A methionine on one of the target's helices sits at the middle of this site, with hydrophobic side chains, a glutamate, an arginine and a β-strand nearby. The target is a bacterial OmpR/PhoB-type domain-containing protein, and the binder is a nanobody.

Target sequence: MSQLVTRQGKKITLKPREYELLEYLMRHAGQVVTRTMLLEDVWDFHFDPQTSVVESHISRLRSKIDRGFPVELLATIRGAGYRLGGD

Starting nanobody: EVQLVESGGGVVQPGRSLRLSCAASGFTFSKYNMHWVRQAPGKGLEWIGNIIYFGIARYNPSLKSLVTISRDDSTNTLYLQMNSLRAEDTAIYYCARSEPGKIDMSEIDYWGKGTLVTVSS

Structure prediction before any mutation:
């Protein structure tokens, strides 16, 4: 169920969907991924569910991987989507 | 040319800890994902984990409580900390790299020569 990652030696436990989201972002590291890409590729939704499922999971993931660290890795790119890492 | 040179292997008693290093050269280390993979005698390759170029590490679930992967981009060095070693951890340990966005063992594009760790009482 839960998956372990570390950042600077600190253990971070992610729920399955949070880990899947992180993996997807890692495969697109440094690139902006859109909400639609995440719905389709992580949730396998080919429709807009009219929920905040992406936003909620991004928020939880950010709070787990970035809180307490000096550099924020998971960015929201206003009007475009999300990016893990720098450009 | 790309070089990955593992070090820190040797004979160690069960229950002890060991830190392996991998010195990297010939490429911009900070832009690549790095992996540790091991091969026990007579067995196939076992992925230990990787660390992406932003420093987030992922682990094989069967090993996650026993190992920690880190990197130091200022010295082009990858590390593997192994704790509470057991005889079944005896293996050749390989340092490896993959391009950004390539996070699976099947996507490794360069391998080191390996360093032998023998856990024996």
């Amino acid at each position: 169920m839960s998956q372990l990652v570390t950042r600077q030696g600190k253990k971070i436990t992610l729920k399955p969907r949070e880990y899947e989201l992180l993996e997807y972002l890692m495969r697109h590291a440094g690139q902006v991924v859109t909400r639609t890409m995440l719905l389709e590729d992580v949730w396998d939704f080919h429709f807009d569910p009219q929920t905040s499922v992406v936003e909620s999971h991004i928020s939880r993931l950010r709070s787990k991987i970035d809180r307490g660290f000096p550099v924020e890795l998971l960015a929201t790119i206003r009007g475009a989507g999300y990016r893990l890492g720098g450009d | 040319e790309v070089q990955l040179v593992e070090s820190g292997g040797g004979v160690v008693q069960p229950g002890r800890s060991l830190r392996l290093s991998c010195a990297a050269s010939g490429f911009t280390f900070s832009k690549y994902n790095m992996h540790w993979v091991r091969q026990a005698p007579g067995k196939g390759l076992e992925w230990i984990g990787n660390i992406i170029y932003f420093g987030i590490a992922r682990y094989n679930p069967s090993l996650k409580s026993l190992v920690t992967i880190s990197r130091d981009d200022s010295t082009n060095t990858l590390y593997l900390q192994m704790n509470s070693l057991r005889a079944e951890d005896t293996a050749i340990y390989y340092c490896a790299r993959s391009e950004p966005g390539k996070i699976d063992m099947s996507e490794i594009d360069y391998w080191g020569k390996g360093t032998l760790v023998t856990v024996s009482s």

Every structure and binding outcome here is computed, with nothing measured. Numbering runs sequentially along each chain and follows no antibody scheme.

That methionine is target M26, initially touched by nanobody I52 and R58 from CDR2 and I103 from CDR3. Throughout, swapped residues belong to the nanobody, and the residues they touch belong to the target.

The first design is K31→R + A57→V. K31 in CDR1 has no lasting contact, while A57 in CDR2 makes a backbone-to-backbone hydrogen bond with T6. Predicted affinity rises sharply over the start, making this the running best. R31 grazes D87 and V57 keeps the bond, while nanobody Y59 leaves T6 to lie against L4 and pair with its backbone. Better strand pairing may explain the gain, but neither swap can be credited alone.

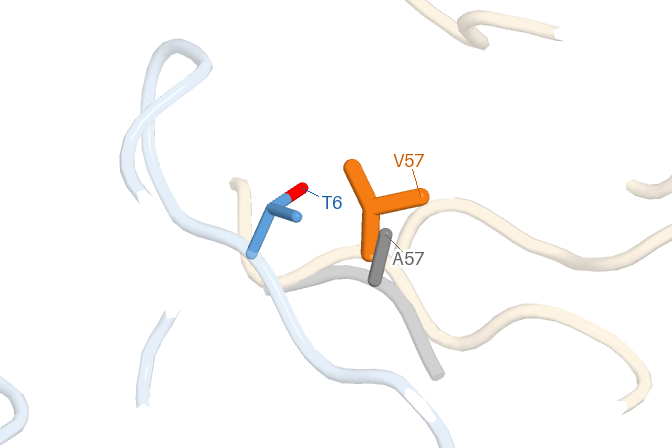
A57→V beside target T6, with the old side chain gray, the new one orange and target residues blue. These views use one predicted model apiece and draw its polar contacts as dashes; the discussion ignores those that don't recur across predictions.

I103→Q changes a CDR3 residue resting on M26 and R27. The result is a large predicted loss against the running best. No reliable pose emerges, so a need for nonpolar contact here is only an inference.

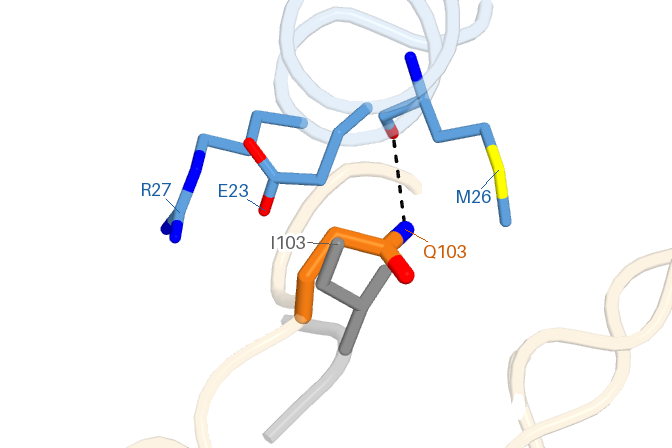
I103→Q with target E23, M26 and R27.

Y59→L replaces the tyrosine paired with L4. Predicted affinity holds about level, and the tyrosine stays. Leucine preserves both the backbone bond and the packing, which suggests the ring is dispensable.

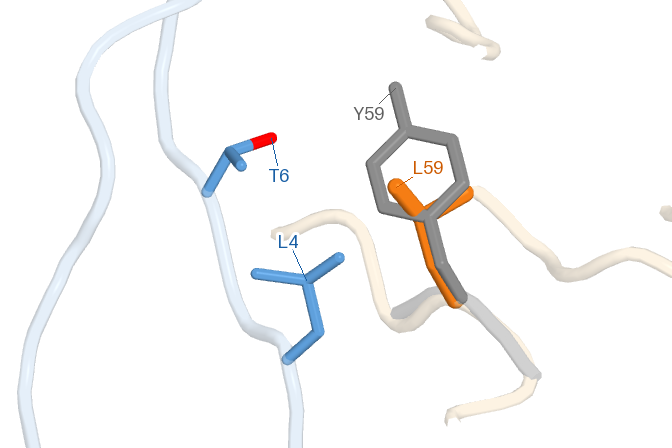
Y59→L beside target L4 and T6.

I52→M alters a CDR2 contact with M26. It is expected to enhance affinity and joins the running best. M52 still touches M26, while nanobody Y53 gains a hydrogen bond to the G30 backbone, and nanobody I56 and R58 settle against R7 and Y19, respectively. The benefit may lie in how the whole loop sits.

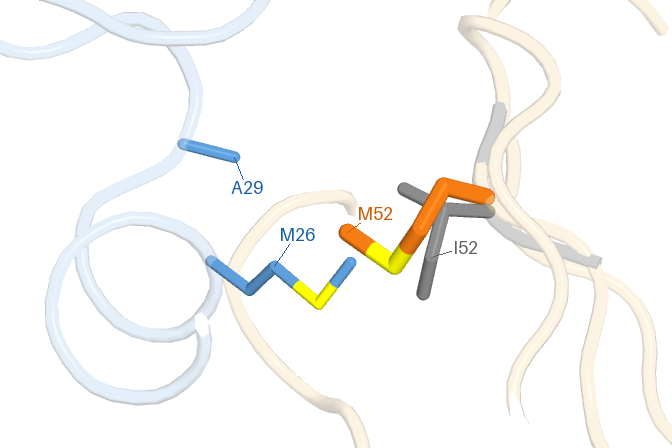
I52→M with target M26 and A29.

In F54→T + P100→G, the CDR2 phenylalanine lies against L73, L84 and G85, and the CDR3 proline only brushes M26 and A29. Predicted affinity falls steeply, and the nanobody cannot be placed with confidence. Threonine may cover the leucines poorly, or glycine may loosen CDR3.

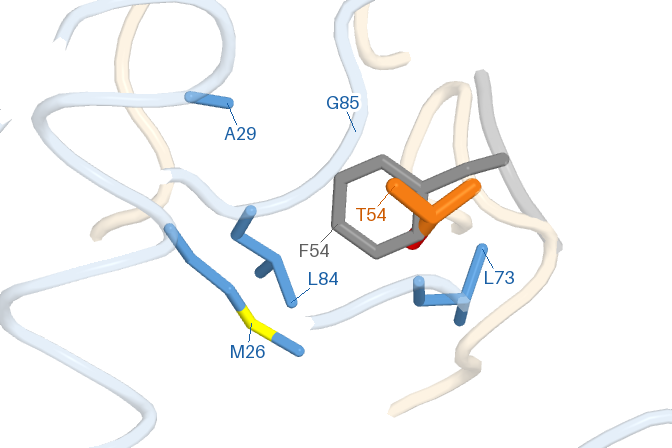
F54→T among target M26, A29, L73, L84 and G85.

M52→N + P100→D replaces the methionine on M26 and the proline skimming M26 and A29. A large predicted loss follows, with no dependable pose. Polar groups may be costly to bury near target M26, though either swap could be responsible.

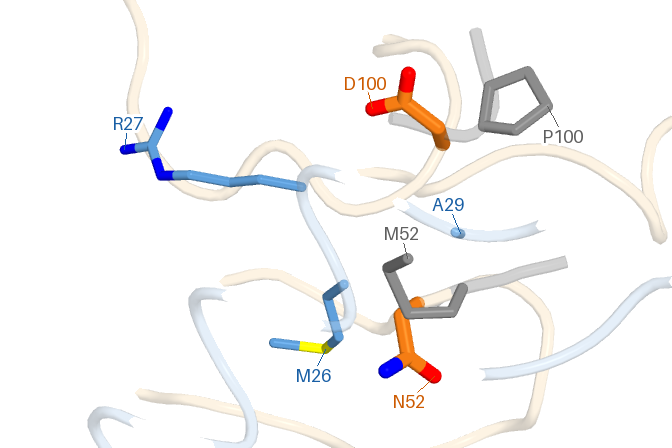
M52→N + P100→D near target M26, R27 and A29.

F54→Y adds a hydroxyl to the ring that meets L73, L84 and G85. Expected affinity is essentially unchanged, so F54 remains. Tyrosine keeps those partners and adds M26, although the neighboring contacts that came with I52→M disappear. The patch appears to accept either ring.

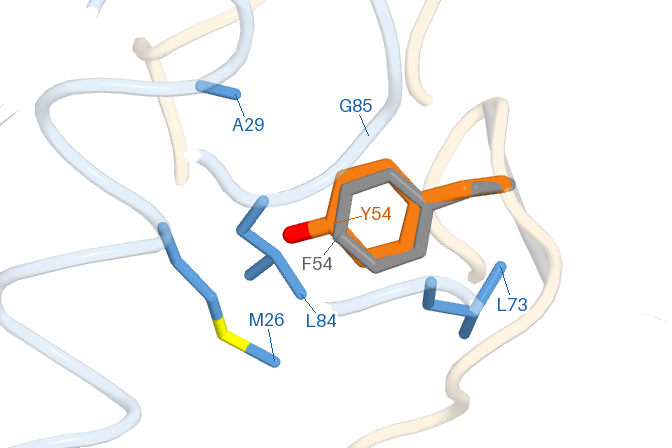
F54→Y with target M26, A29, L73, L84 and G85.

M52→A + P100→K again changes the methionine against M26 and the proline near M26 and A29. There is no clear predicted gain or loss, and neither swap is kept. A52 hardly reaches M26, and K100 grazes D87. Bulk at 52 seems unnecessary, unless the lysine compensates; the contacts don't explain why alanine keeps pace with methionine.

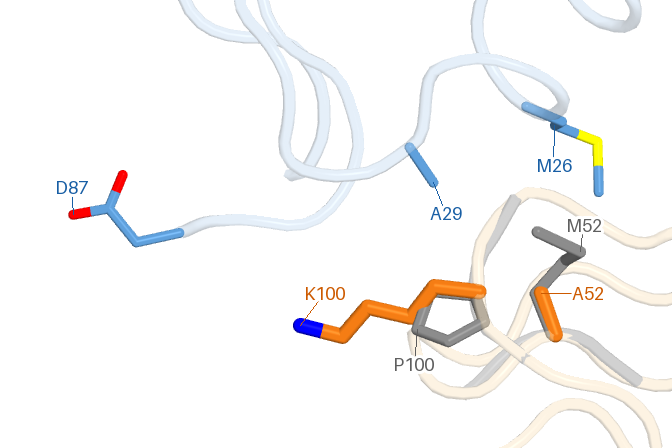
M52→A + P100→K near target M26, A29 and D87.

F54→Q + V57→L exchanges the ring on L73, L84 and G85, along with the valine bonded to the T6 backbone. The pair is expected to reduce affinity greatly and yields no trustworthy pose. Glutamine is plausibly a poor partner for leucines, but V57→L may contribute.

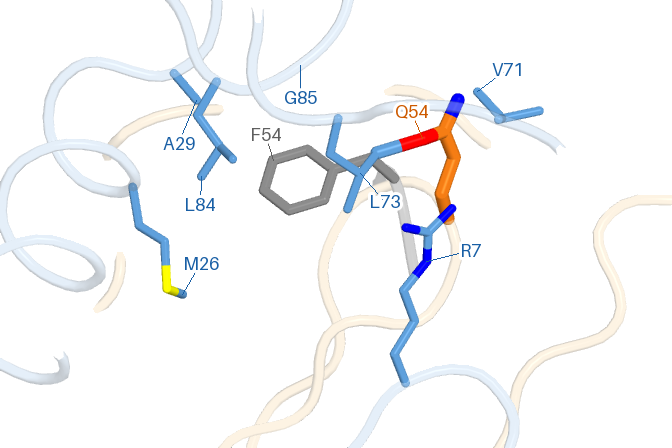
F54→Q amid target R7, M26, A29, V71, L73, L84 and G85.

Next comes I56→T + P100→R. I56 in CDR2 nestles among R7, M26, I65 and L73, while P100 lightly touches M26 and A29. Predicted affinity falls a long way. T56 retains only M26, and R100 makes just glancing contacts, now including D87. An underfilled hydrophobic pocket is the likely cause, although the arginine's share is unknown.

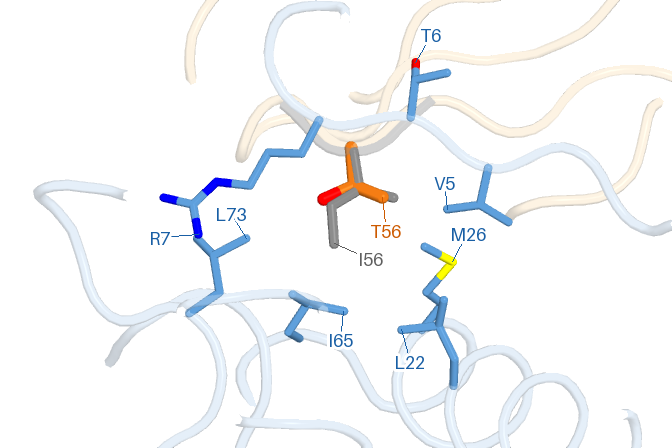
I56→T among target V5, T6, R7, L22, M26, I65 and L73.

G101→W puts a large ring on a CDR3 position that skirts M26, R27 and A29. Predicted affinity hardly moves, and glycine stays. Tryptophan only brushes those residues and H28, so it probably buries little useful surface.

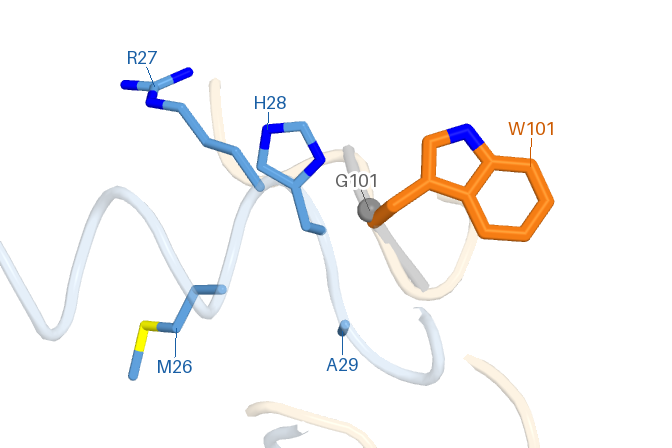
G101→W beside target M26, R27, H28 and A29.

F54→A trims the side chain on L73, L84 and G85 to a methyl group. The predicted loss is large. Alanine reaches only L73, while nanobody I56 loses M26 and I65 and nanobody R58 loses its hydrogen bond to Y19. This single swap suggests the ring both covers the leucines and steadies the surrounding loop.

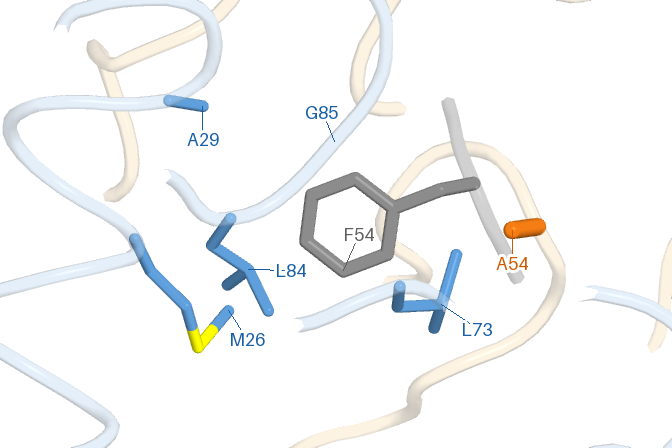
F54→A with target M26, A29, L73, L84 and G85.

R58→W replaces an arginine that forms a salt bridge with E23, hydrogen-bonds to Y19 and lies along Y19 and M26. Predicted affinity falls. Tryptophan contacts V5, L22, E23 and M26 but makes neither polar link, and the new packing apparently fails to repay their loss.

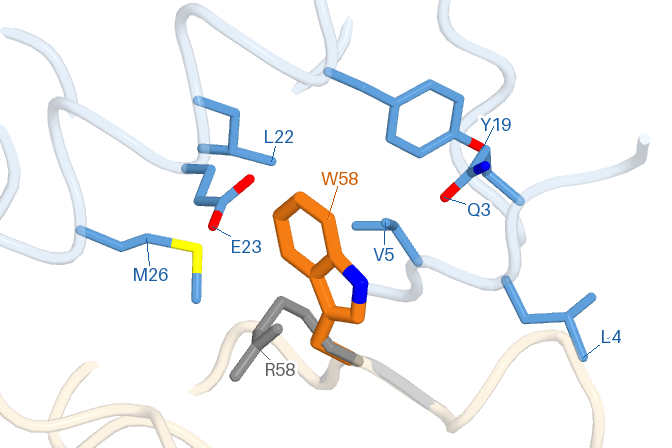
R58→W among target Q3, L4, V5, Y19, L22, E23 and M26.

P100→K, on its own, changes the proline at the fringe of M26 and A29. Expected affinity stays about the same, leaving the running best in place. Lysine grazes both residues and D87 without forming a salt bridge. That makes it less likely that lysine was masking a serious cost of M52→A earlier.

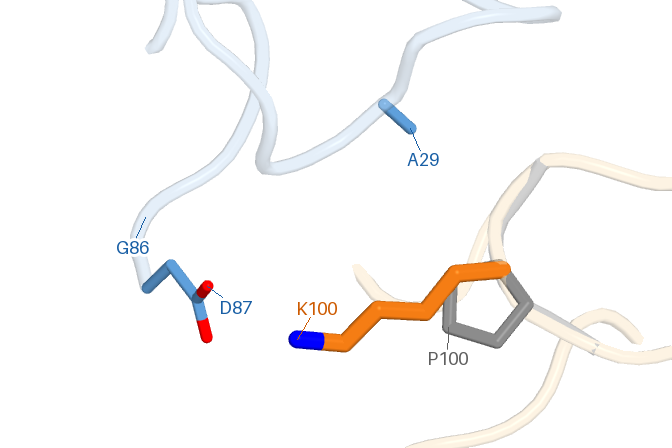
P100→K near target A29, G86 and D87.

R58→Y + Y59→D alters the arginine engaging Y19, E23 and M26, and the tyrosine on L4. This brings a heavy predicted loss. Y58 touches Q3, V5 and M26 without arginine's polar links, and D59 keeps the backbone bond but no longer packs against L4. Both changes could matter.

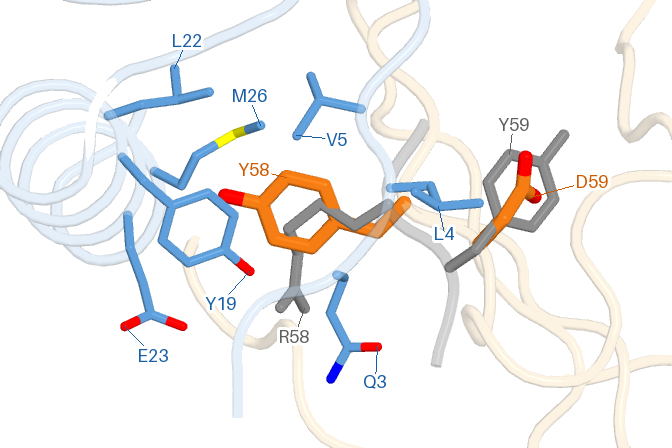
R58→Y + Y59→D with target Q3, L4, V5, Y19, L22, E23 and M26.

F54→L + R58→H replaces the ring over L73, L84 and G85, plus the arginine reaching Y19, E23 and M26. Predicted affinity falls sharply, and the pose is too uncertain to read. Histidine is shorter than arginine and mostly neutral, and leucine covers less than phenylalanine, so either may be at fault.

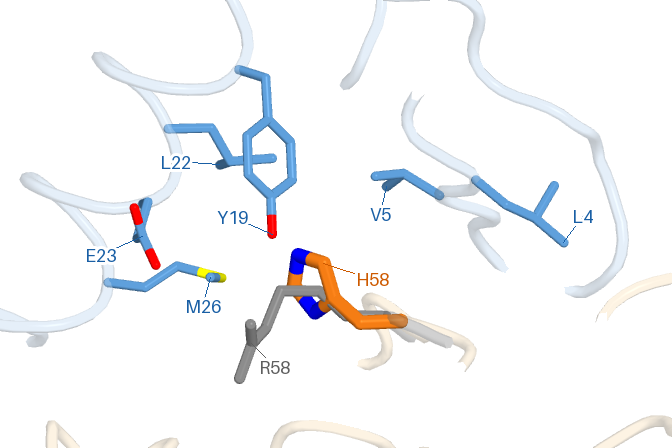
R58→H beside target L4, V5, Y19, L22, E23 and M26.

Y59→M changes the tyrosine lying against L4 and bonded to its backbone. No real shift in affinity is expected, and the swap is not carried forward. Methionine preserves both contacts, as leucine does, again implying that a ring is optional.

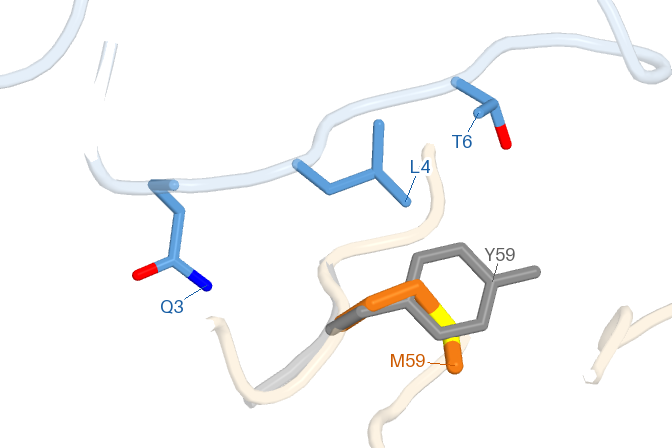
Y59→M alongside target Q3, L4 and T6.

I56→F enlarges the residue tucked among R7, M26, I65 and L73. It is expected to reduce affinity substantially. Phenylalanine keeps those partners and adds V5 and L22, but nanobody R58 loses its E23 salt bridge and its packing against Y19. The ring may overfill the pocket and shift the loop.

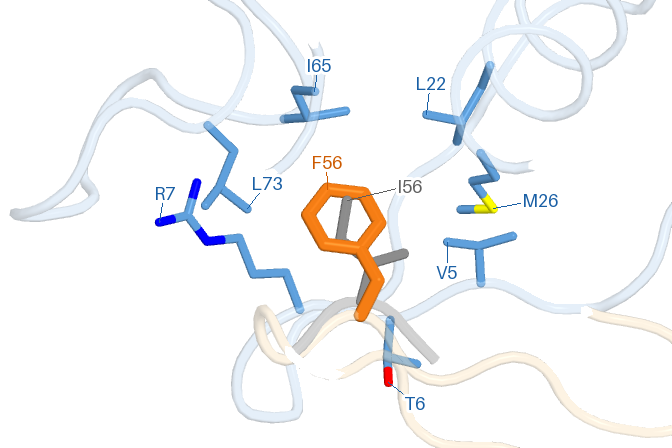
I56→F amid target V5, T6, R7, L22, M26, I65 and L73.

Y59→W + I103→T replaces the tyrosine on L4 and the isoleucine on M26 and R27. The outcome is a large predicted loss. W59 keeps its L4 contacts, and T103 touches M26 and hydrogen-bonds to R27. However, nanobody D104 loses its salt bridge with R27, and nanobody P61 leaves M1 and Q3. Threonine is the likelier culprit given I103→Q, but tryptophan cannot be cleared.

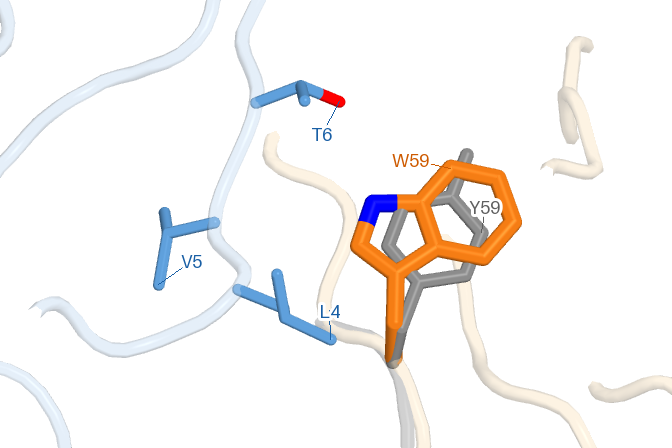
Y59→W beside target L4, V5 and T6.

The best design overall is K31→R + I52→M + A57→V, a large predicted gain over the start with a confidently modelled interface.

Final nanobody: EVQLVESGGGVVQPGRSLRLSCAASGFTFSRYNMHWVRQAPGKGLEWIGNIMYFGIVRYNPSLKSLVTISRDDSTNTLYLQMNSLRAEDTAIYYCARSEPGKIDMSEIDYWGKGTLVTVSS

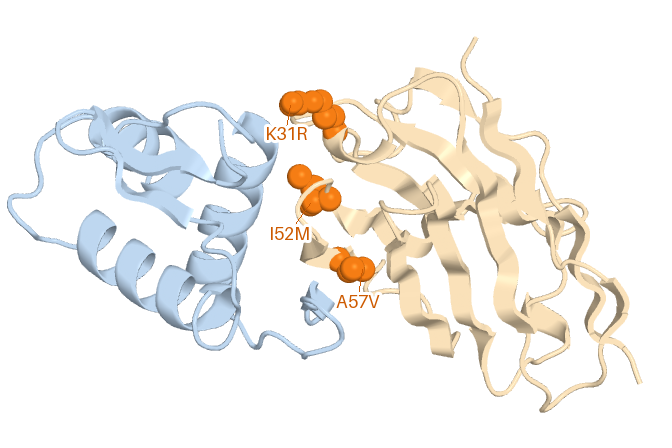
The whole final complex, with the target pale blue, the nanobody pale orange and the side chains from K31→R + I52→M + A57→V as orange spheres.

Against this target, the predictions favor a closely fitted hydrophobic center with salt bridges at its edge. CDR2 carries most of it, with an aromatic ring (F or Y) at 54 over target L73 and L84, isoleucine at 56 among target M26, I65 and L73, and arginine at 58 reaching target Y19 and E23. In CDR3, they favor isoleucine at 103 against target M26 and R27, with nanobody D104 pairing with that arginine.

Nanobody positions 57 and 59 hold the target strand through their backbones, and 59 accepts Y, L or M. R31 and V57 are favored as a pair. Methionine is preferred to isoleucine at 52, although alanine is tolerated alongside P100→K. Lysine at 100 and tryptophan at 101 add nothing evident.

The predictions argue against removing the ring at 54, enlarging 56, giving up the arginine at 58 or making 103 polar, and less directly against a small polar residue at 56. Extra contacts alone are a poor guide, since the larger rings at 56 and 58 each touch new target residues yet cost a salt bridge and lower predicted affinity.